# Substitutions in a minibinder against a Bacillaceae dUTP diphosphatase

Target, dUTP diphosphatase (possibly a single domain): MNILKLFKNKKVRGFEVLNDFKEHFENFSVLKPTRKTLNAAGYDIAAVGDYVIPPNSKAIINTGLTAYMKEDEWLALFVRSGLAYGKDLTLQNATGVIDADFYGNHIRILLRNEGTEPFVVNHGDRIAQGIFLPYLTADDDYASELRTGGFGSTGGVSAA

Starting 63-residue minibinder: MKILQTMVKQSPEELSEEEIREGRELALSYFPGVEPADAIKVSKEYDPDSGTYLYYFEGEREA

Computed backbone of the complex, before any changes:
């Protein structure tokens, strides 16, 4: 076994841009997720495309991303605190849960506008943050089936 | 490169033709660089979890 090749190919944790979205990241109109400061826990996640969410409505926001992580980890998604607090914007499911075996599927953010004004998302706006976390299992855990969900838009909606 | 533009309106009942027309005009007011109102594509789906219809008003722009 070539040990140098093994090290070059090791993926532990990160984000990848899906093929259909590569141009948006290559021209820097959308930035890949980063942490703002050295001790920030969350990776800022930007929108691909323009959106308007009228009051009491929801939208599915494309990120152009998929994520990989260790099998005992998950990616937790939150609305950025400035949006939650200043604009009454929520994730439809409170916290998005991205399992490790969702890798390859498009992460989409389901936002709900609980405010009284239309909420505008511009292409490249940072609308969510993601935190990689470990998880533990309970006694009597018998989950052994592999993911059978398809690659596509509907998979992303349920995870976020 | 094309940038997709989406406005989603949630409604407990199906929108009338007049309400759809008003929705196209509203979408155009937010989506600069989009052609006349007929360039906004409209589709709908029923969401059983909320018991409402979701109307999608979609355009695109070059960037």

The site centered on a target strand containing D50, Y51 and V52, which paired backbone to backbone with the binder's first strand. On one side lay target G49, H123 and the helical residues E23 and H24; on the other lay S57, K58, A59 and R112. The binder's first helix and the following loop rested against target V52.

All structures and outcomes described here were computed, and none was checked by experiment. Each candidate was built from and compared with the reference, the best design up to that point. Substitutions always refer to the binder.

## 1. L4M/T6V

L4M/T6V, in the first strand, ranked worse than the starting design. Both positions kept their backbone hydrogen bonds, and M4 joined residue 6 against target Y51. Farther along, however, binder M7 lost contact with target P54, and binder Q10 lost its backbone hydrogen bond to target S57. The far end of the strand may have been seated less well.

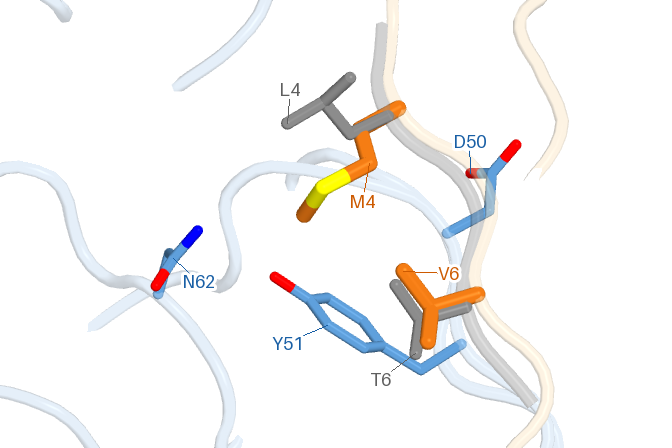
L4M and T6V near target D50, Y51 and N62, with old side chains gray, new ones orange and target residues blue. Each close-up shows one of several predicted models, with close polar atoms joined by dashes; the discussion ignores those that don't recur across predictions.

## 2. V8T/S50D

V8T/S50D was predicted to stabilize the complex and became the reference. Threonine, similar in shape to valine, preserved the strand pairing with target V52 and the packing on A59 while adding a hydrogen bond to the K58 backbone. In a binder loop, the new D50 formed a salt bridge with target K58, where serine had made no steady contact. Either gain could have outweighed the loss of binder Y30's contact with target V120.

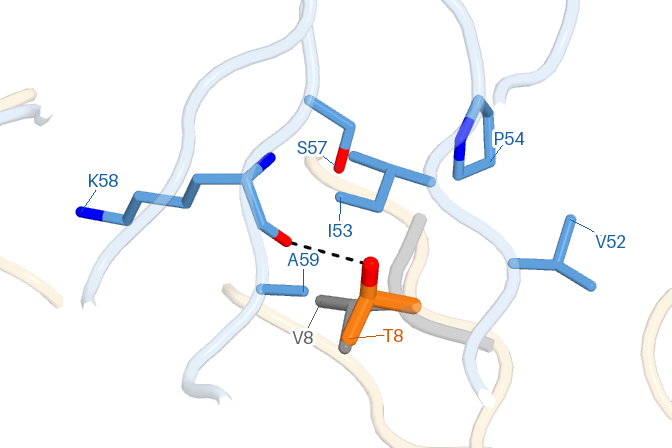
V8T among target V52, S57, K58 and A59.

## 3. Q5N/Y30D

Q5N/Y30D was predicted to be highly damaging. No reliable binding pose emerged. In the reference, Q5 had hydrogen-bonded to target D50 from the first strand, and helical Y30 had covered target V52 and P118. Asparagine may have been too short, while aspartate would put a charge against a nonpolar patch.

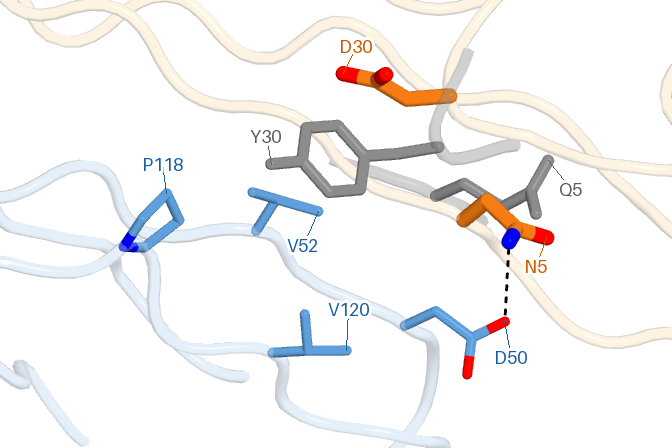
Q5N and Y30D with target D50, V52, P118 and V120.

## 4. I3T/T8K/Y56F

The candidate I3T/T8K/Y56F ranked far worse, and its placement on the target was uncertain. I3 had packed against target G49 and H123, T8 had bonded to the K58 backbone, and third-strand Y56 had only grazed I60. Threonine offered less nonpolar surface at position 3, and lysine may have fitted poorly beside target K58, but the effects could not be separated.

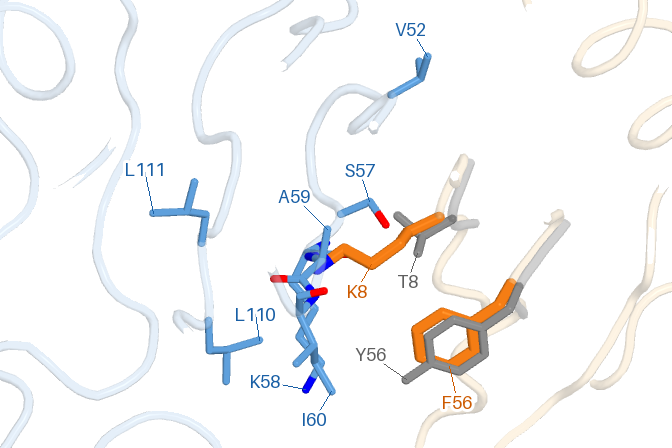
T8K and Y56F, overlaid on the earlier design's pose, near target K58, A59 and I60.

## 5. M7G/L54Y/Y56F

M7G/L54Y/Y56F was predicted to destabilize the complex severely. Glycine gave up nearly all of M7's packing on target V52 and, being flexible, may have loosened the first strand. In the third strand, Y54 added a hydrogen bond to target K58, while F56 lost the marginal contact with I60. The added bond was not enough to rescue the combination.

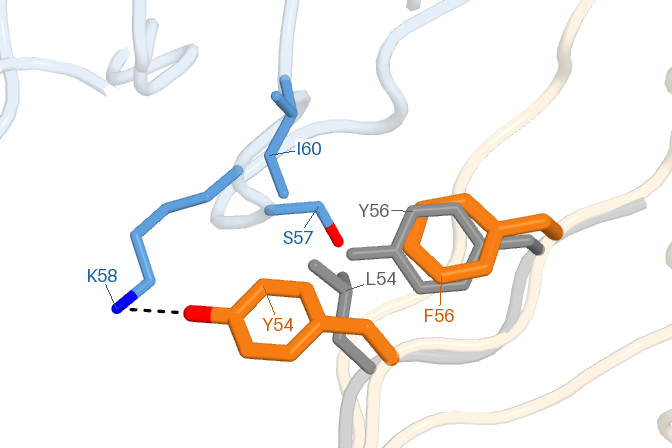
L54Y and Y56F beside target S57, K58 and I60.

## 6. M1P/T6I

M1P/T6I was predicted to be advantageous and was carried forward. Terminal P1 packed on target E23 and H24 as methionine had, and I6 retained the backbone bonds to target D50 and V52 and the contact with Y51. Binder Y30 regained target V120. Isoleucine may suit the aromatic Y51 better than threonine, although the similarly nonpolar valine had appeared in a poorer candidate, and proline could have contributed instead.

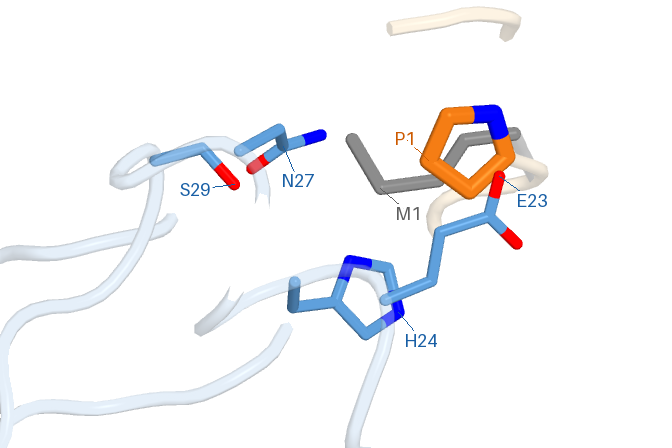
M1P next to target E23, H24 and N27.

## 7. I6K/Q10L

I6K/Q10L was predicted to be tolerated, ranking about level with the reference, which was kept. K6 still paired with the target strand and packed on Y51, presumably through its aliphatic stem. L10 held on to target S57 but lost glutamine's packing on K58 and hydrogen bond to R112. A new hydrogen bond from binder T8 to target S57 may have compensated.

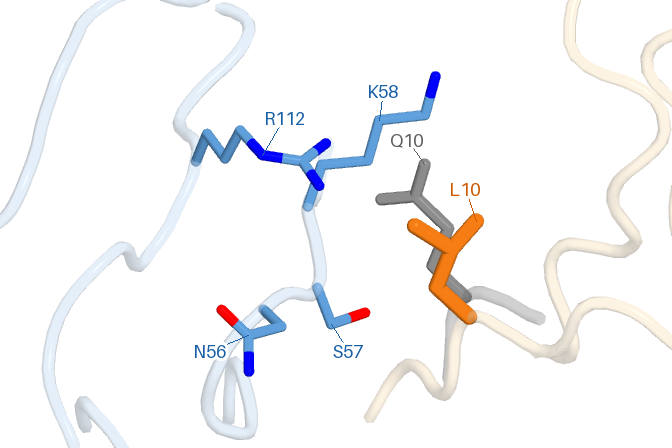
Q10L near target S57, K58 and R112.

## 8. L4P/K9Y

With L4P/K9Y, both in the first strand, the design ranked worse. P4 kept the backbone hydrogen bond to target D50 and added packing on G49. K9 had only brushed target S57, and Y9 made similarly faint contacts with S57 and P54. These changes did not explain the decline.

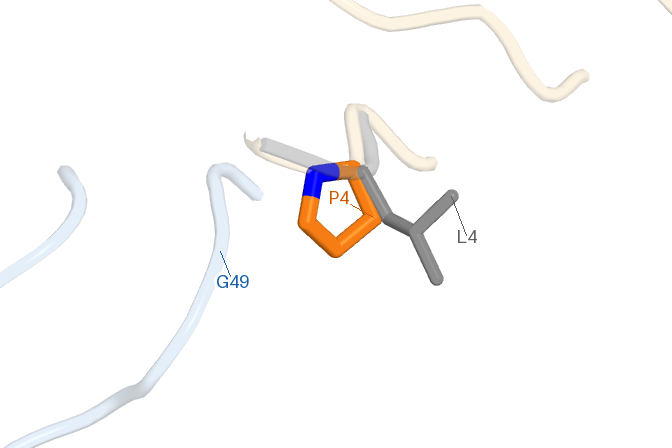
L4P beside target G49.

## 9. M7V/R61N

M7V/R61N was predicted to be very damaging. V7 still packed on target V52, but N61 in the third strand made no steady contact, whereas arginine had formed a salt bridge with target D50. Binder F31 gained contact with that aspartate, and binder Y30 lost target V120. The missing charge pair was a plausible cause, though the shorter side chain at position 7 may also have mattered.

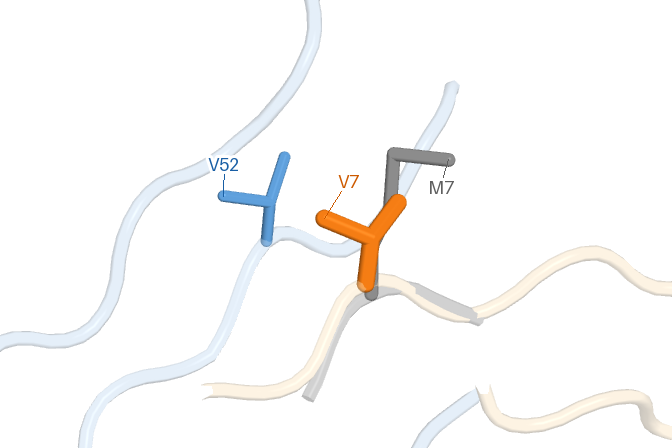
M7V against target V52.

## 10. L4P/P36S/K44Y

L4P/P36S/K44Y ranked better and became the new reference. P4 again packed on target G49 while keeping its backbone bond to target D50. Neither loop position 36 nor second-strand position 44 made steady target contact before or after, so any effect of theirs was probably indirect. Because L4P also occurred in the poorer candidate 8, the accompanying substitutions evidently determined the difference.

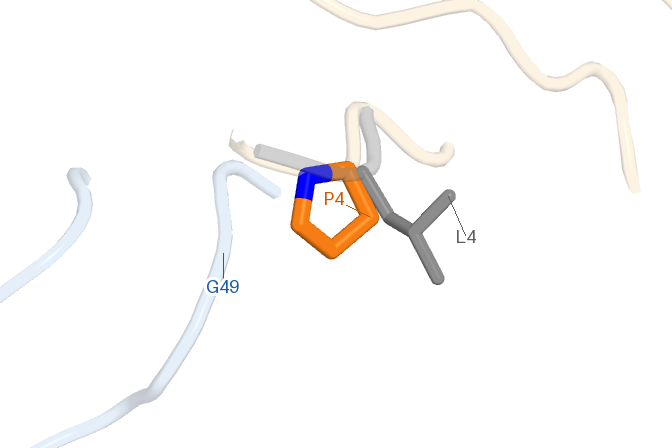
L4P adjacent to target G49.

## 11. I3L/L54F

Although chemically conservative, I3L/L54F was predicted to destabilize the complex greatly. L3 kept target H123 but exchanged G49 for H24. F54 packed on target K58 as leucine had, while binder Q10 lost its contact there. Isoleucine's branching may fit the space by G49 better, or the aromatic ring may have crowded the region around K58.

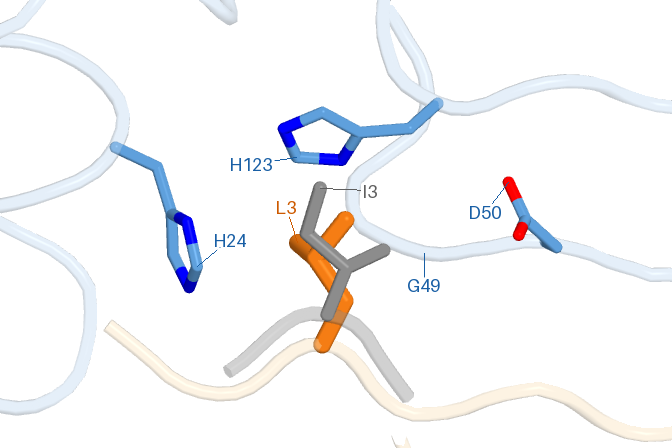
I3L among target H24, G49, D50 and H123.

## 12. Q10E/Y56H

Q10E/Y56H ranked below the reference. E10 retained the contacts with target S57 and formed salt bridges with K58 and R112, while H56 lost the slight contact with I60. Binder P1 gained target N27, binder D50 hydrogen-bonded to target Q92, and binder Y30 lost V120. The gains brought no net benefit, possibly because exposed salt bridges repay little of the cost of shedding water, or because histidine supported the binder's sheet less well.

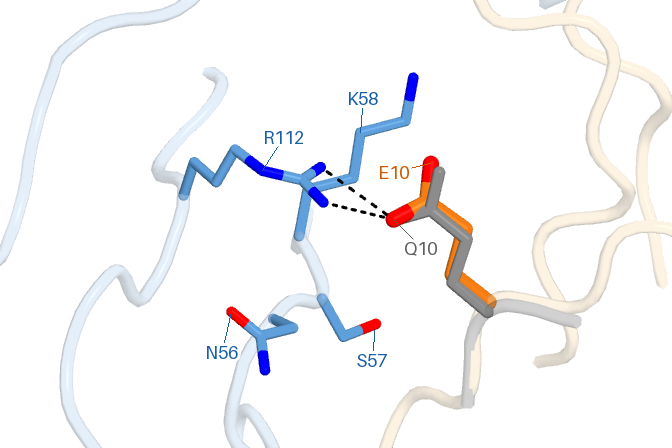
Q10E near target S57, K58 and R112.

## 13. P4V/I6D/F31Q

For P4V/I6D/F31Q, the predicted damage was severe. The binder could not be placed with confidence. Previously, P4 had packed on target G49, I6 on Y51 and loop residue F31 on V52. Aspartate is a poor strand former and would sit close to target D50, while glutamine would remove aromatic cover from V52. Either could have undermined the interface.

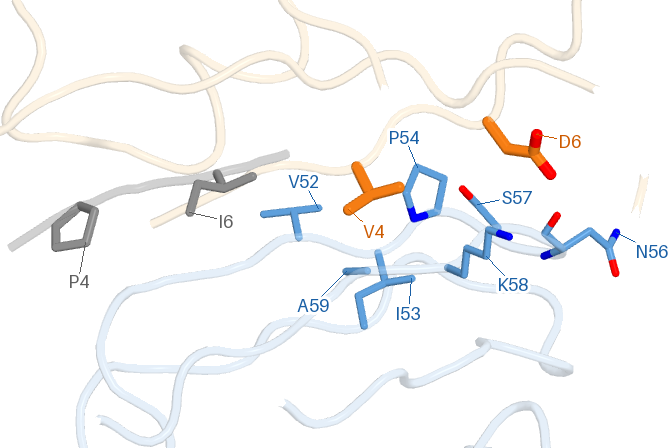
I6D and P4V, overlaid on the earlier design's pose, with target V52, I53 and P54.

## 14. Y56W/R61Q

Y56W/R61Q, both in the third strand, ranked far worse. W56 remained only in glancing contact with target I60. Neutral Q61 scarcely reached target D50, so the salt bridge disappeared, along with binder Q5's hydrogen bond to that aspartate and binder Y30's contact with target V120. Together with candidate 9, this suggested a need for positive charge at position 61.

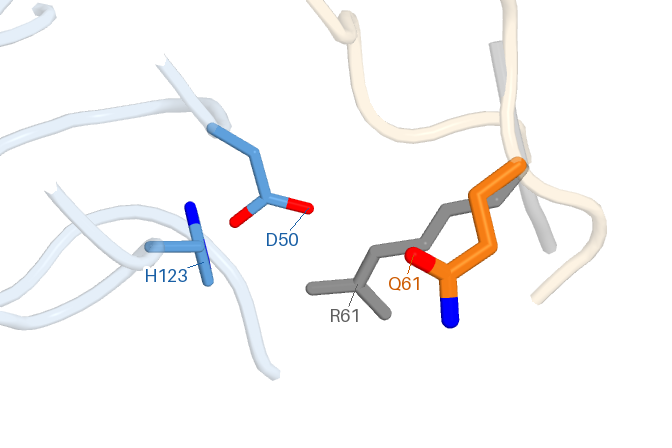
R61Q near target D50 and H123.

## 15. Q5L/R61K

Q5L/R61K was predicted to be damaging. K61 preserved the salt bridge with target D50, and L5 packed on that residue but could not hydrogen-bond to it. Binder Y30 again lost target V120. The decline was smaller than in the candidates with a neutral residue 61, consistent with a role for the charge. The remaining cost could have come from either substitution.

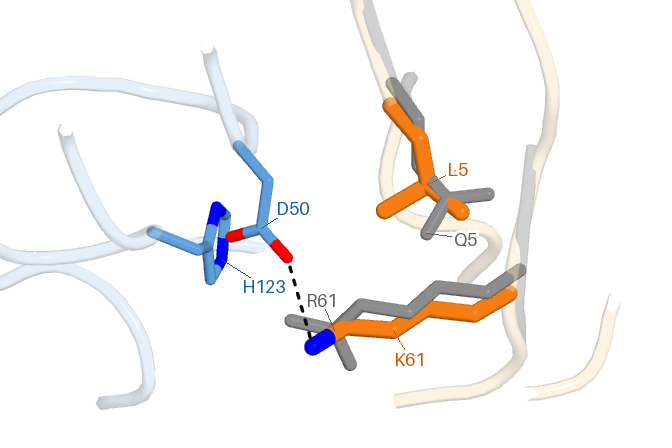
Q5L and R61K with target D50 and H123.

## 16. Q10G/L54I

Q10G/L54I was predicted to destabilize the complex. I54 still packed on target K58, but G10 lost the contacts with K58 and R112 and kept only a faint one with S57. Since leucine had been tolerated without reaching R112, the loss of packing and backbone bonding at S57 seemed the likelier cause, though L54I could not be excluded.

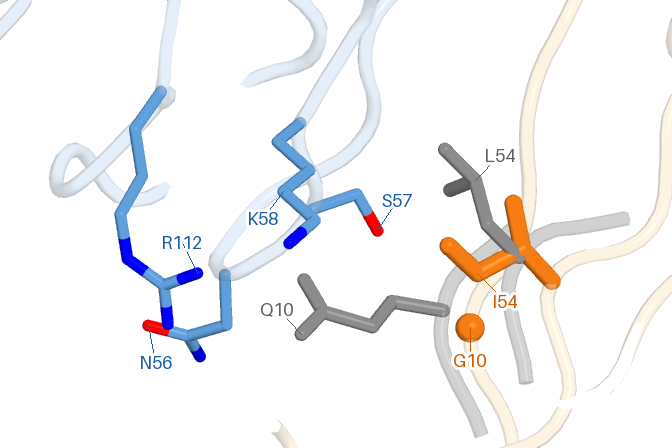
Q10G and L54I around target S57, K58 and R112.

## 17. M7K/D47N

M7K/D47N ranked far worse, and the binder shifted on the target. K7 still packed on target V52 but brought a charge to this nonpolar surface. In the second strand, N47 lost aspartate's salt bridge with target K58 and hardly contacted it. Either change might have displaced the binder.

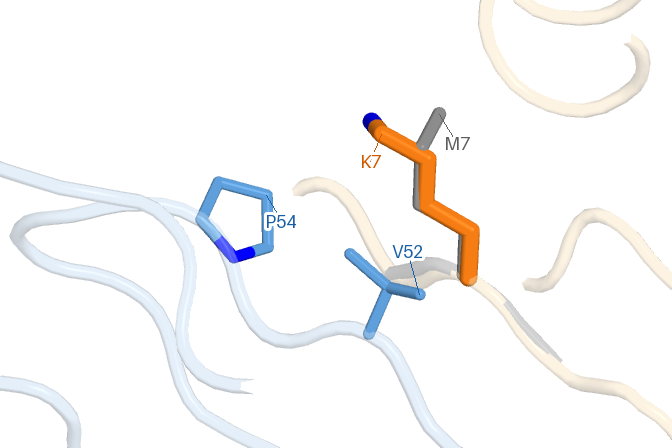
M7K beside target V52 and P54.

## Final design and interface requirements

Candidate 10 was the best design overall: PKIPQIMTKQSPEELSEEEIREGRELALSYFPGVESADAIKVSYEYDPDDGTYLYYFEGEREA

It combined V8T/S50D, M1P/T6I and L4P/P36S/K44Y, ranked far better than the starting design, and had a confidently predicted interface.

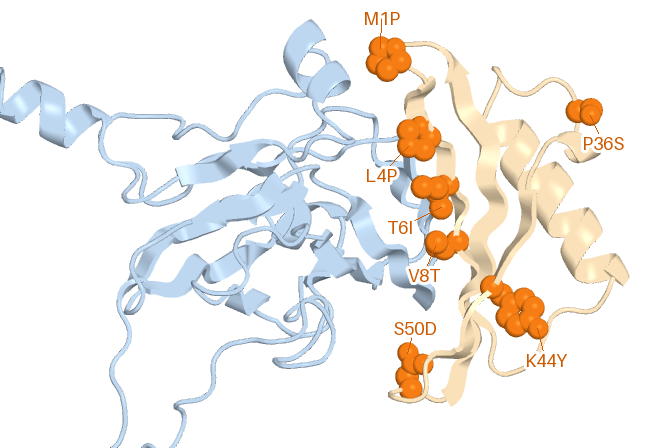
The final complex, with the target pale blue, the binder pale orange and side chains that differ from the start as orange spheres.

Because substitutions were always made in groups, the preferences at individual positions remain inferences. The predictions favored a binder strand paired with target D50 and V52 through positions 4, 6 and 8. Along it, they favored I3 against target G49 and H123, a side chain with substantial aliphatic surface at position 6 against Y51, and T8 bonding to the K58 backbone. Position 10 accepted glutamine or leucine, both of which held target S57. Prolines at positions 1 and 4 were compatible with the best design, without evidence that they were required.

Around the strand, the predictions favored nonpolar cover for target V52 from binder M7, Y30 and F31, and complementary partners for the charged residues. Target D50 was best served by binder R61 and Q5, and target K58 by binder D47 and D50, with L54 packed alongside.

The predictions argued against neutralizing binder position 47 or 61, placing charged or polar groups over target V52, putting aspartate at position 6, and introducing glycine into the pairing strand. Aromatic residues at position 54 and replacements of Y56 appeared only in poorer candidates. Additional polar contacts alone did not ensure a better predicted complex.